Side chains at a nanobody interface with a STAS/SEC14 protein

The target was a STAS/SEC14 domain-containing protein from Corallococcus, possibly a single domain of it.

Target sequence: MAVLREWVFGTQRVSLEDSDILWIKVRGAFSETDVRELVDLFHELEAGPDKPLYLVADLSTSEGLSVAPRKYLAKHLSPTWFRAVCFFGAKRTHREVLRALVAVVNFTSGTRVEAEFVDSEARARAWLESHRRRQQAAPR

Starting nanobody: DVQLVESGGGLVQPGGSLRLSCAASESIFRGHFMAWYRQGPGEQRELVAVIFADGLPFYADSVKGRFTISRDNAKNMVYLLMSNLRPEDTAVYYCNRDPSLPWGQGTQVTVSS

Computed backbone of the complex, before any changes:
């Protein structure tokens, strides 16, 4: 793993791999302060259509998102920041919150980001590698 | 096989109100977020409101403050209370969880003088 930079937001650990893969390890509740720092990080990395990122989130030790962080993410996330998103290790109830959040972000923007839910880091890496191959093999 | 049934649409004057209802199968509804969408003439279907399984609502900017989404988990029902209706709210309204799932027939809302 070619980790270029790392950050810590409260109990959350974030790292950038290969200049375009942002890994998030969630421990406990992802607070409103934590989501503000994450949004600020996307701006710092200049994420957008010219420089979209993969986001891979480890939710195996997550306690979820309460109302305030959900509202903040829905208002401030841009789907143009993402090449694709993968979540792993989440409980079913937490997956549903994230599916709803993705639906909100995609429809308010008119841009559709691909989001996938898998069981493990190994499956997330396999999905990521498969996604990269599909993007490189697409005509035009 | 009908899994989503929308109702409550109709013709109303600007400034009027309507309450839409959505009956969903348990497999679509239980434990999941639900949403209302709408499709105007010649337009793509757009999200209007989302309600999380725990009742937290979310609204498109165009309807914020005028529409209220709610749910009855015991009855597998979702509602959309529409107030202060405008001509641009004219559309077929659909409920669903996910655009990849089959759609119901929808319910027509027409706002005109």
């Amino acid at each position: 793993m070619a980790v270029l930079r790392e950050w810590v937001f409260g109990t959350q650990r974030v790292s950038l791999e290969d200049s375009d893969i942002l890994w998030i390890k969630v421990r406990g509740a992802f607070s409103e302060t934590d989501v503000r720092e994450l949004v600020d990080l996307f701006h710092e990395l200049e994420a957008g259509p010219d420089k979209p990122l993969y986001l891979v989130a480890d939710l195996s030790t997550s306690e979820g998102l309460s109302v305030a962080p959900r509202k903040y993410l829905a208002k401030h996330l841009s789907p143009t920041w993402f090449r694709a998103v993968c979540f792993f290790g989440a409980k079913r109830t937490h997956r549903e919150v994230l599916r709803a959040l993705v639906a909100v972000v995609n429809f308010t923007s008119g841009t559709r980001v691909e989001a996938e839910f898998v069981d493990s880091e190994a499956r997330a890496r396999a999905w990521l590698e498969s996604h990269r191959r599909r993007q490189q093999a697409a005509p035009r | 096989d009908v899994q989503l049934v929308e109702s409550g649409g109709g013709l109303v004057q600007p400034g009027g109100s309507l309450r839409l209802s959505c009956a969903a199968s348990e497999s679509i509804f239980r434990g999941h977020f639900m949403a209302w969408y709408r499709q105007g003439p010649g337009e793509q279907r757009e999200l209007v409101a989302v309600i999380f399984a725990d009742g937290l609502p979310f609204y498109a900017d165009s309807v914020k403050g005028r529409f209220t989404i709610s749910r009855d988990n015991a009855k597998n029902m979702v509602y959309l209370l529409m107030s202060n209706l405008r001509p641009e709210d004219t559309a077929v309204y659909y409920c669903n969880r996910d655009p990849s799932l089959p759609w119901g027939q929808g319910t027509q809302v027409t706002v005109s003088s």

The site was helical. It combined the target's nonpolar V67, A74, V97, A100, L101, A103, V104 and F107 with its charged R70, K71, R92, E96 and R99. Numbering runs sequentially along each chain, not by an antibody scheme. Every change was made in the binder, on the running best. All structures and binding effects here are predictions and may be mistaken.

The first design carried F52Y, in CDR2, where phenylalanine had rested against target R70, V97 and A100. Predicted binding was far weaker, and no reliable complex emerged. The added hydroxyl probably fitted poorly in a largely nonpolar spot.

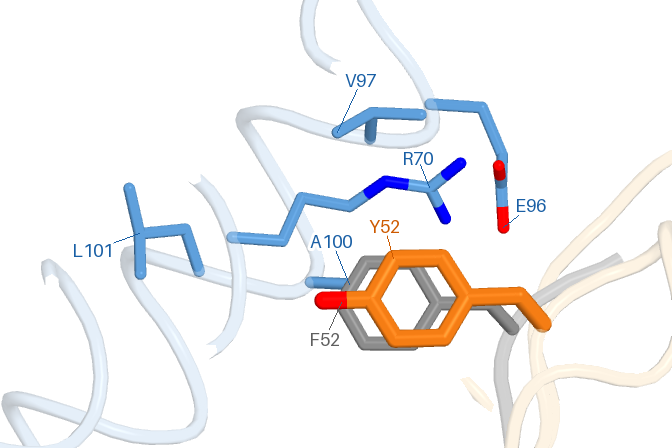
F52Y near target R70, V97, A100 and L101, with the old side chain gray, the new one orange and target residues blue. Throughout, dashed lines are the polar contacts of just the one model drawn; a bond that most other predictions lack is treated as absent in the text.

R30N+F33G altered CDR1. R30 had only grazed target R92, while F33 lay against R99, A100 and A103. The pair was far inferior by the score, with no dependable pose. Losing the ring seems the likelier cause, though neither change was tested alone.

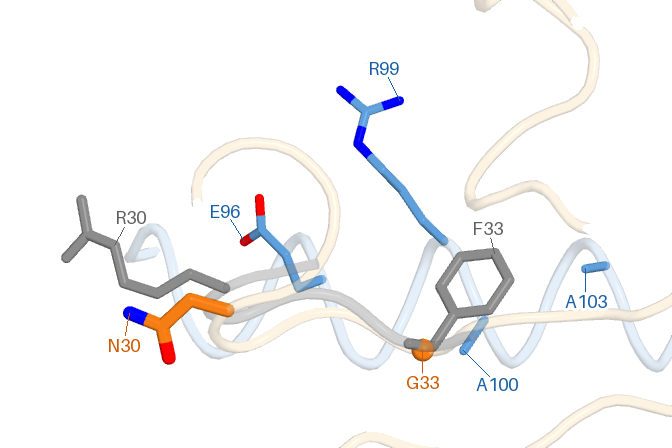
R30N+F33G with target E96, R99, A100 and A103.

In H32R+F58I, the histidine had hydrogen-bonded to target R92 and E96, and the phenylalanine had touched K71, A74 and V104. This design outperformed the start in silico and became the running best. R32 lay against E96 but close to the like-charged R92, and I58 touched only A74. These contacts do not explain the gain or show which change supplied it.

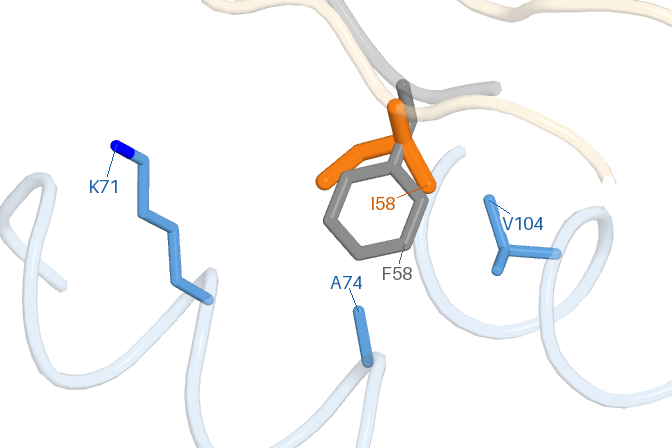
F58I with target K71, A74 and V104.

L56W replaced a CDR2 leucine that lay against target V67 and R70. It was predicted to be very harmful, and the binder could not be placed with confidence. Tryptophan was probably too bulky here.

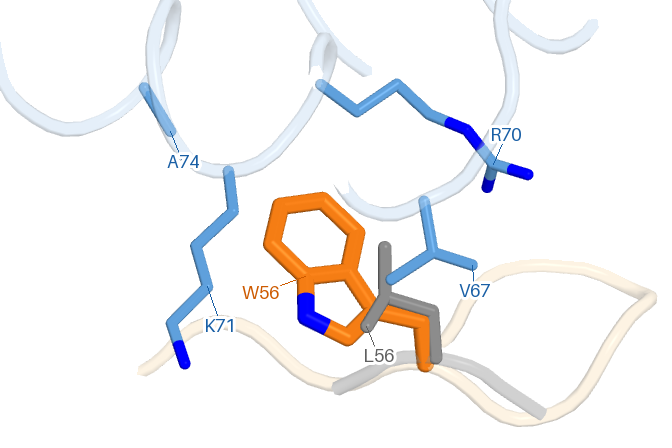
L56W with target V67, R70, K71 and A74.

Next came R30S+F33Y. R30 now had no steady contact, and F33 still covered target R99, A100 and A103. Predicted binding was stronger, and both changes were kept. Y33 held the same partners, while S30 just brushed R92. The hydroxyl may suit the polar surroundings of target R99, or shedding an arginine may help near a positive surface.

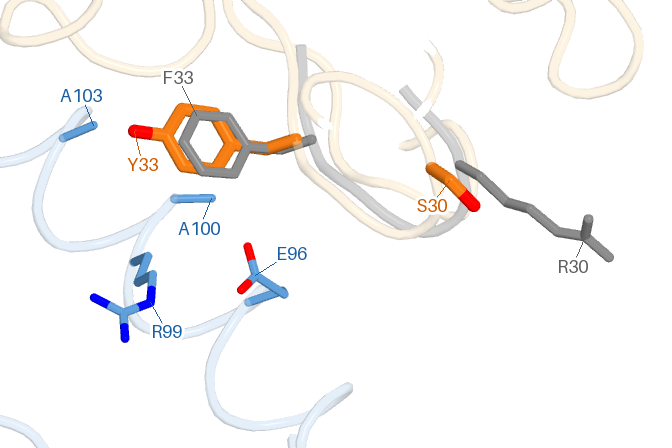
R30S+F33Y with target E96, R99, A100 and A103.

V50L lengthened a CDR2 side chain that had touched target V104. The design was predicted to bind more tightly and became the running best. L50 reached A100 as well as V104, so the extra carbon probably filled space over the nonpolar helix face.

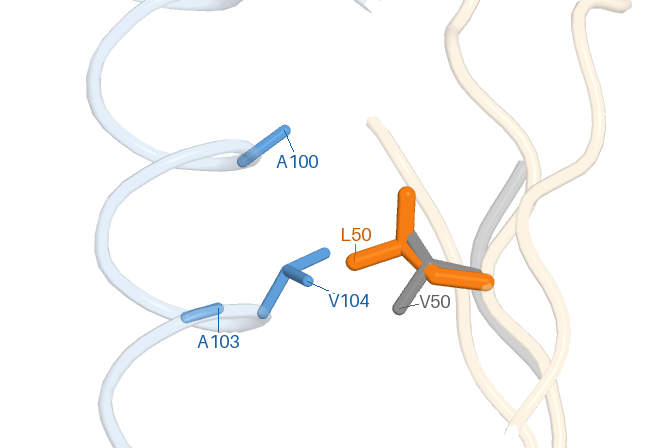
V50L with target A100, A103 and V104.

G31I added a side chain in CDR1, where glycine had scarcely met target E96. It was predicted to be harmless but no real help, and was not kept. I31 leaned on target R92, a contact that apparently added little.

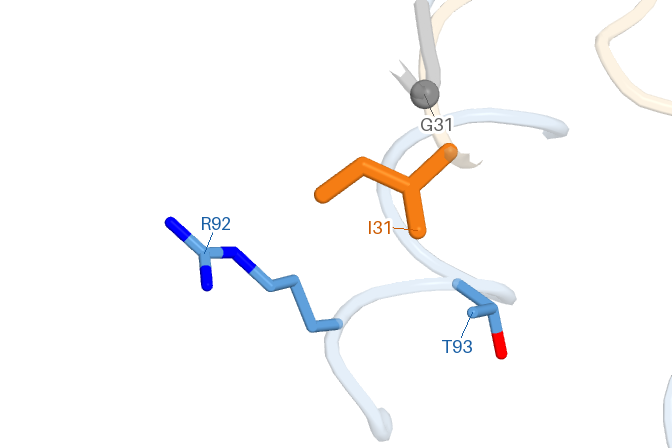
G31I with target R92 and T93.

R32N+F52Q replaced the arginine beside target E96 and R92 and the ring that now contacted R70, V97, A100 and L101. It underperformed badly in silico, yielding no trustworthy complex. An amide is a poor match for that nonpolar patch, although R32N may also have contributed.

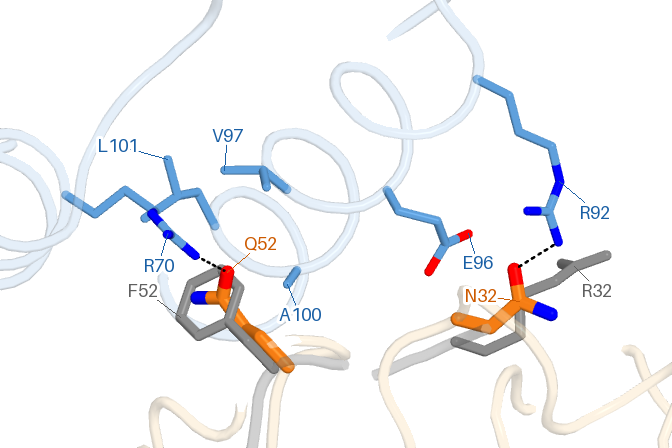
R32N+F52Q with target R70, R92, E96, V97, A100 and L101.

L56G removed a side chain then touching target V67, R70 and K71. Predicted binding was weaker. G56 made no lasting contact, and binder R32 now lay near target R99 instead of R92. The leucine had probably been useful for covering V67 and the carbon stems of the basic residues.

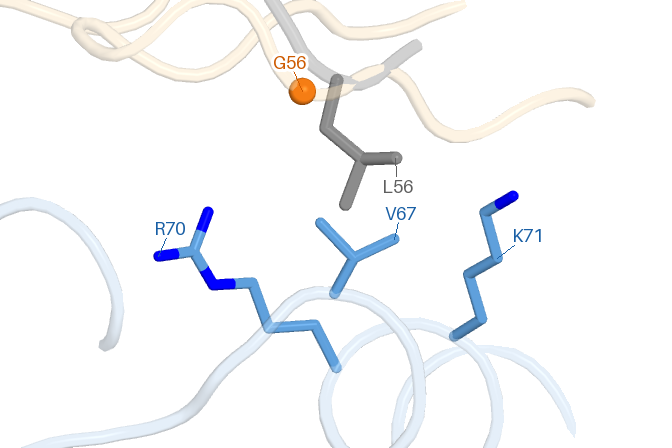
L56G with target V67, R70 and K71.

L56Y put a ring in place of the same leucine, beside target V67, R70 and K71. It was inferior by the score. Y56 touched only V67, and binder L50 lost target V104, suggesting that the larger group disturbed the neighboring fit.

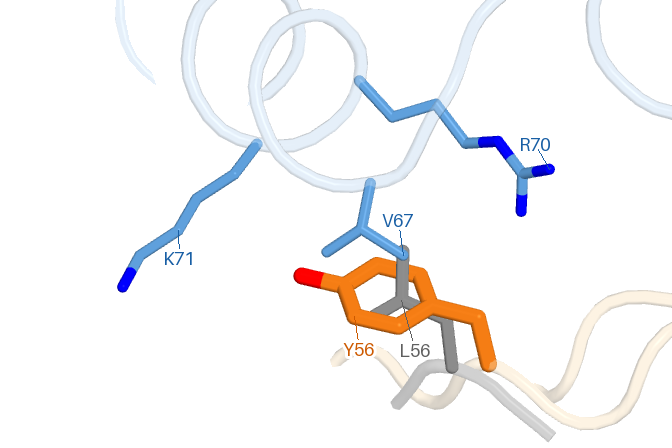
L56Y with target V67, R70 and K71.

G31A+L56M changed the glycine at the fringe of target E96 and the leucine on V67, R70 and K71. This design was predicted to bind more weakly. Both new residues kept the old partners, but binder L50 lost target V104 and binder I58 lost A74. Since position 31 had tolerated isoleucine, methionine is the likelier culprit.

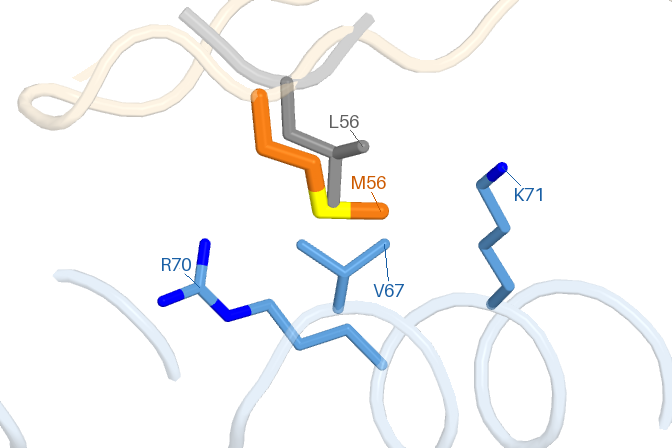
L56M with target V67, R70 and K71.

F52L+L56I exchanged the ring on target R70, V97, A100 and L101 and the leucine on V67, R70 and K71. Predicted binding was much weaker, with no credible pose. Both replacements were hydrophobic, so shape probably mattered as well, at one position or both.

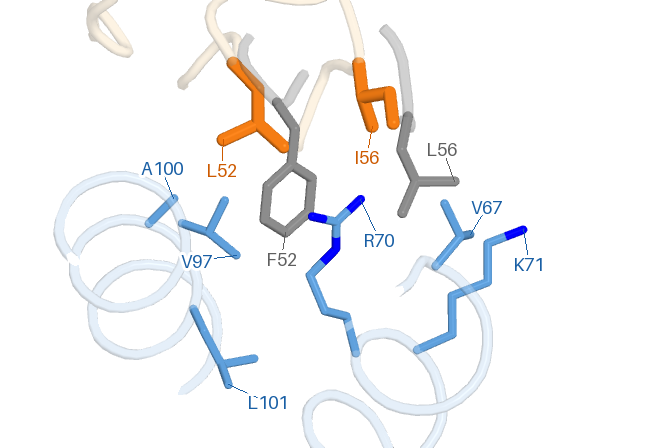
F52L+L56I with target V67, R70, K71, V97, A100 and L101.

In G31L+R32E, the glycine had skimmed target E96, and the arginine had lain against it, near R92. The pair was predicted to be very harmful, and the pose became uncertain. Glutamate might have attracted R92, but repulsion from E96 may have prevailed. The leucine's share is unknown.

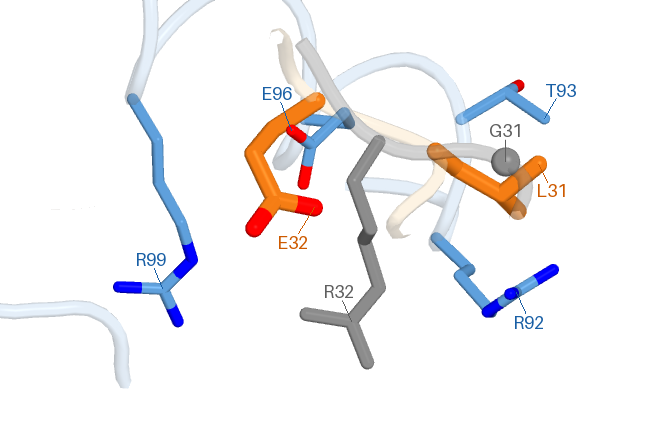
G31L+R32E laid onto the earlier design's pose, with target R92, T93, E96 and R99.

F52V+L56F shrank the residue on target R70, V97, A100 and L101 and enlarged the one on V67, R70 and K71. It underperformed in silico. F56 kept the leucine's partners, V52 reached only V97, and binder R32 was no longer close to target R92. Valine probably left the patch underfilled. The contacts do not explain why this pair suffered less than F52L+L56I.

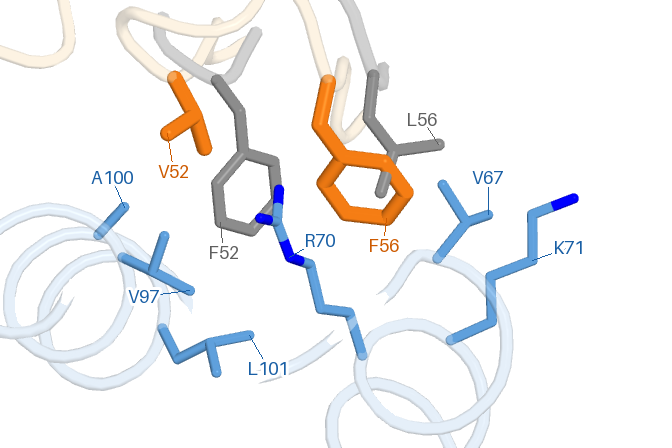
F52V+L56F with target V67, R70, K71, V97, A100 and L101.

Y33E+F52R put charges in place of the rings on target R99, A100 and A103 and on R70, V97, A100 and L101. It was far inferior by the score and gave no convincing complex. Burying charges against nonpolar residues is costly, and binder R52 might also repel target R70.

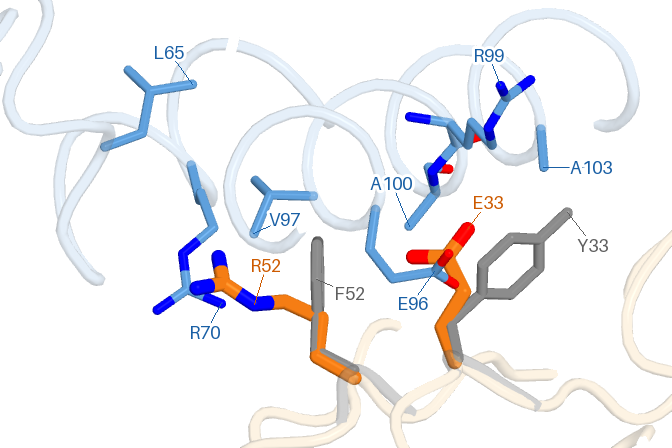
Y33E+F52R laid onto the earlier design's pose, with target R70, V97, R99, A100 and A103.

D54W replaced the CDR2 aspartate that formed a salt bridge with target R70. The design was predicted to bind far more weakly and found no settled pose. Loss of the charge pair is a likely reason, though added bulk could also matter.

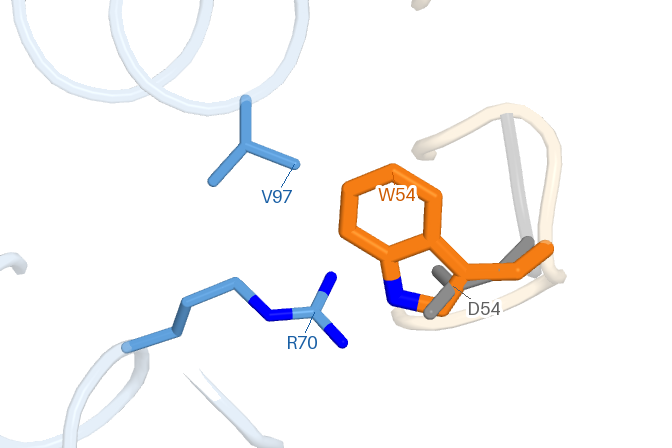
D54W laid onto the earlier design's pose, with target R70 and V97.

D54T+L56Y changed that salt-bridging aspartate and the leucine on target V67, R70 and K71. Predicted binding was much weaker, without a reliable pose. L56Y alone had cost less, so even a small neutral residue at 54 appeared harmful, supporting a role for the charge.

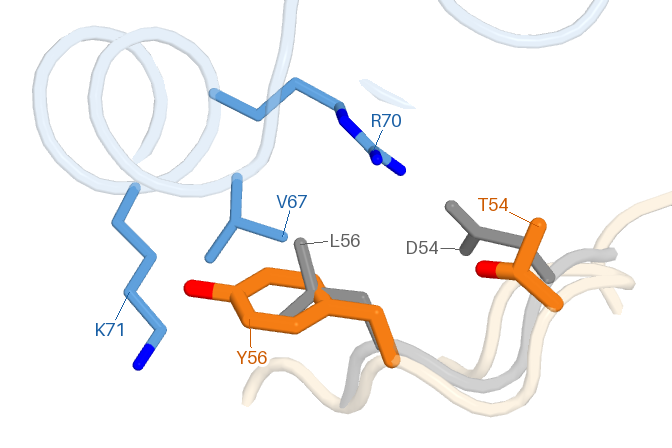
D54T+L56Y laid onto the earlier design's pose, with target V67, R70 and K71.

The overall best carried R30S+H32R+F33Y+V50L+F58I. It was far superior to the start by the score, and its interface was modelled with confidence.

Final nanobody: DVQLVESGGGLVQPGGSLRLSCAASESIFSGRYMAWYRQGPGEQRELVALIFADGLPIYADSVKGRFTISRDNAKNMVYLLMSNLRPEDTAVYYCNRDPSLPWGQGTQVTVSS

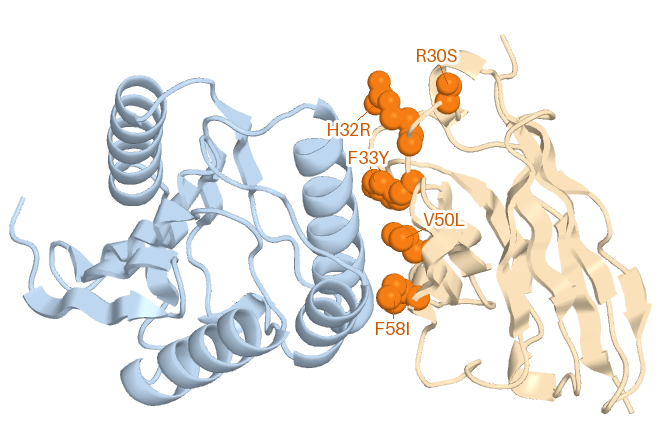
The final complex, with the target pale blue, the binder pale orange and side chains that differ from the start as orange spheres.

The predictions favored a closely fitted hydrophobic center in CDR2. This meant phenylalanine at binder position 52 over target R70, V97, A100 and L101, leucine at 50 over A100 and V104, and leucine at 56 against V67, R70 and K71. Beside these, aspartate at 54 supplied a negative partner for target R70.

They also favored a ring at binder position 33 over target R99, A100 and A103, arginine at 32 beside E96, and isoleucine at 58 on A74 and V104, although these positions were only changed in pairs. Binder Y37, L47 and P99 surrounded target F107 but were never varied, and added bulk at 31 brought no gain.

By these predictions, a binder should avoid polar or smaller replacements at 52, shrinking or enlarging the leucine at 56, and losing the charge at 54. With less certainty, it should also avoid stripping the ring from 33 or placing an acid at 32.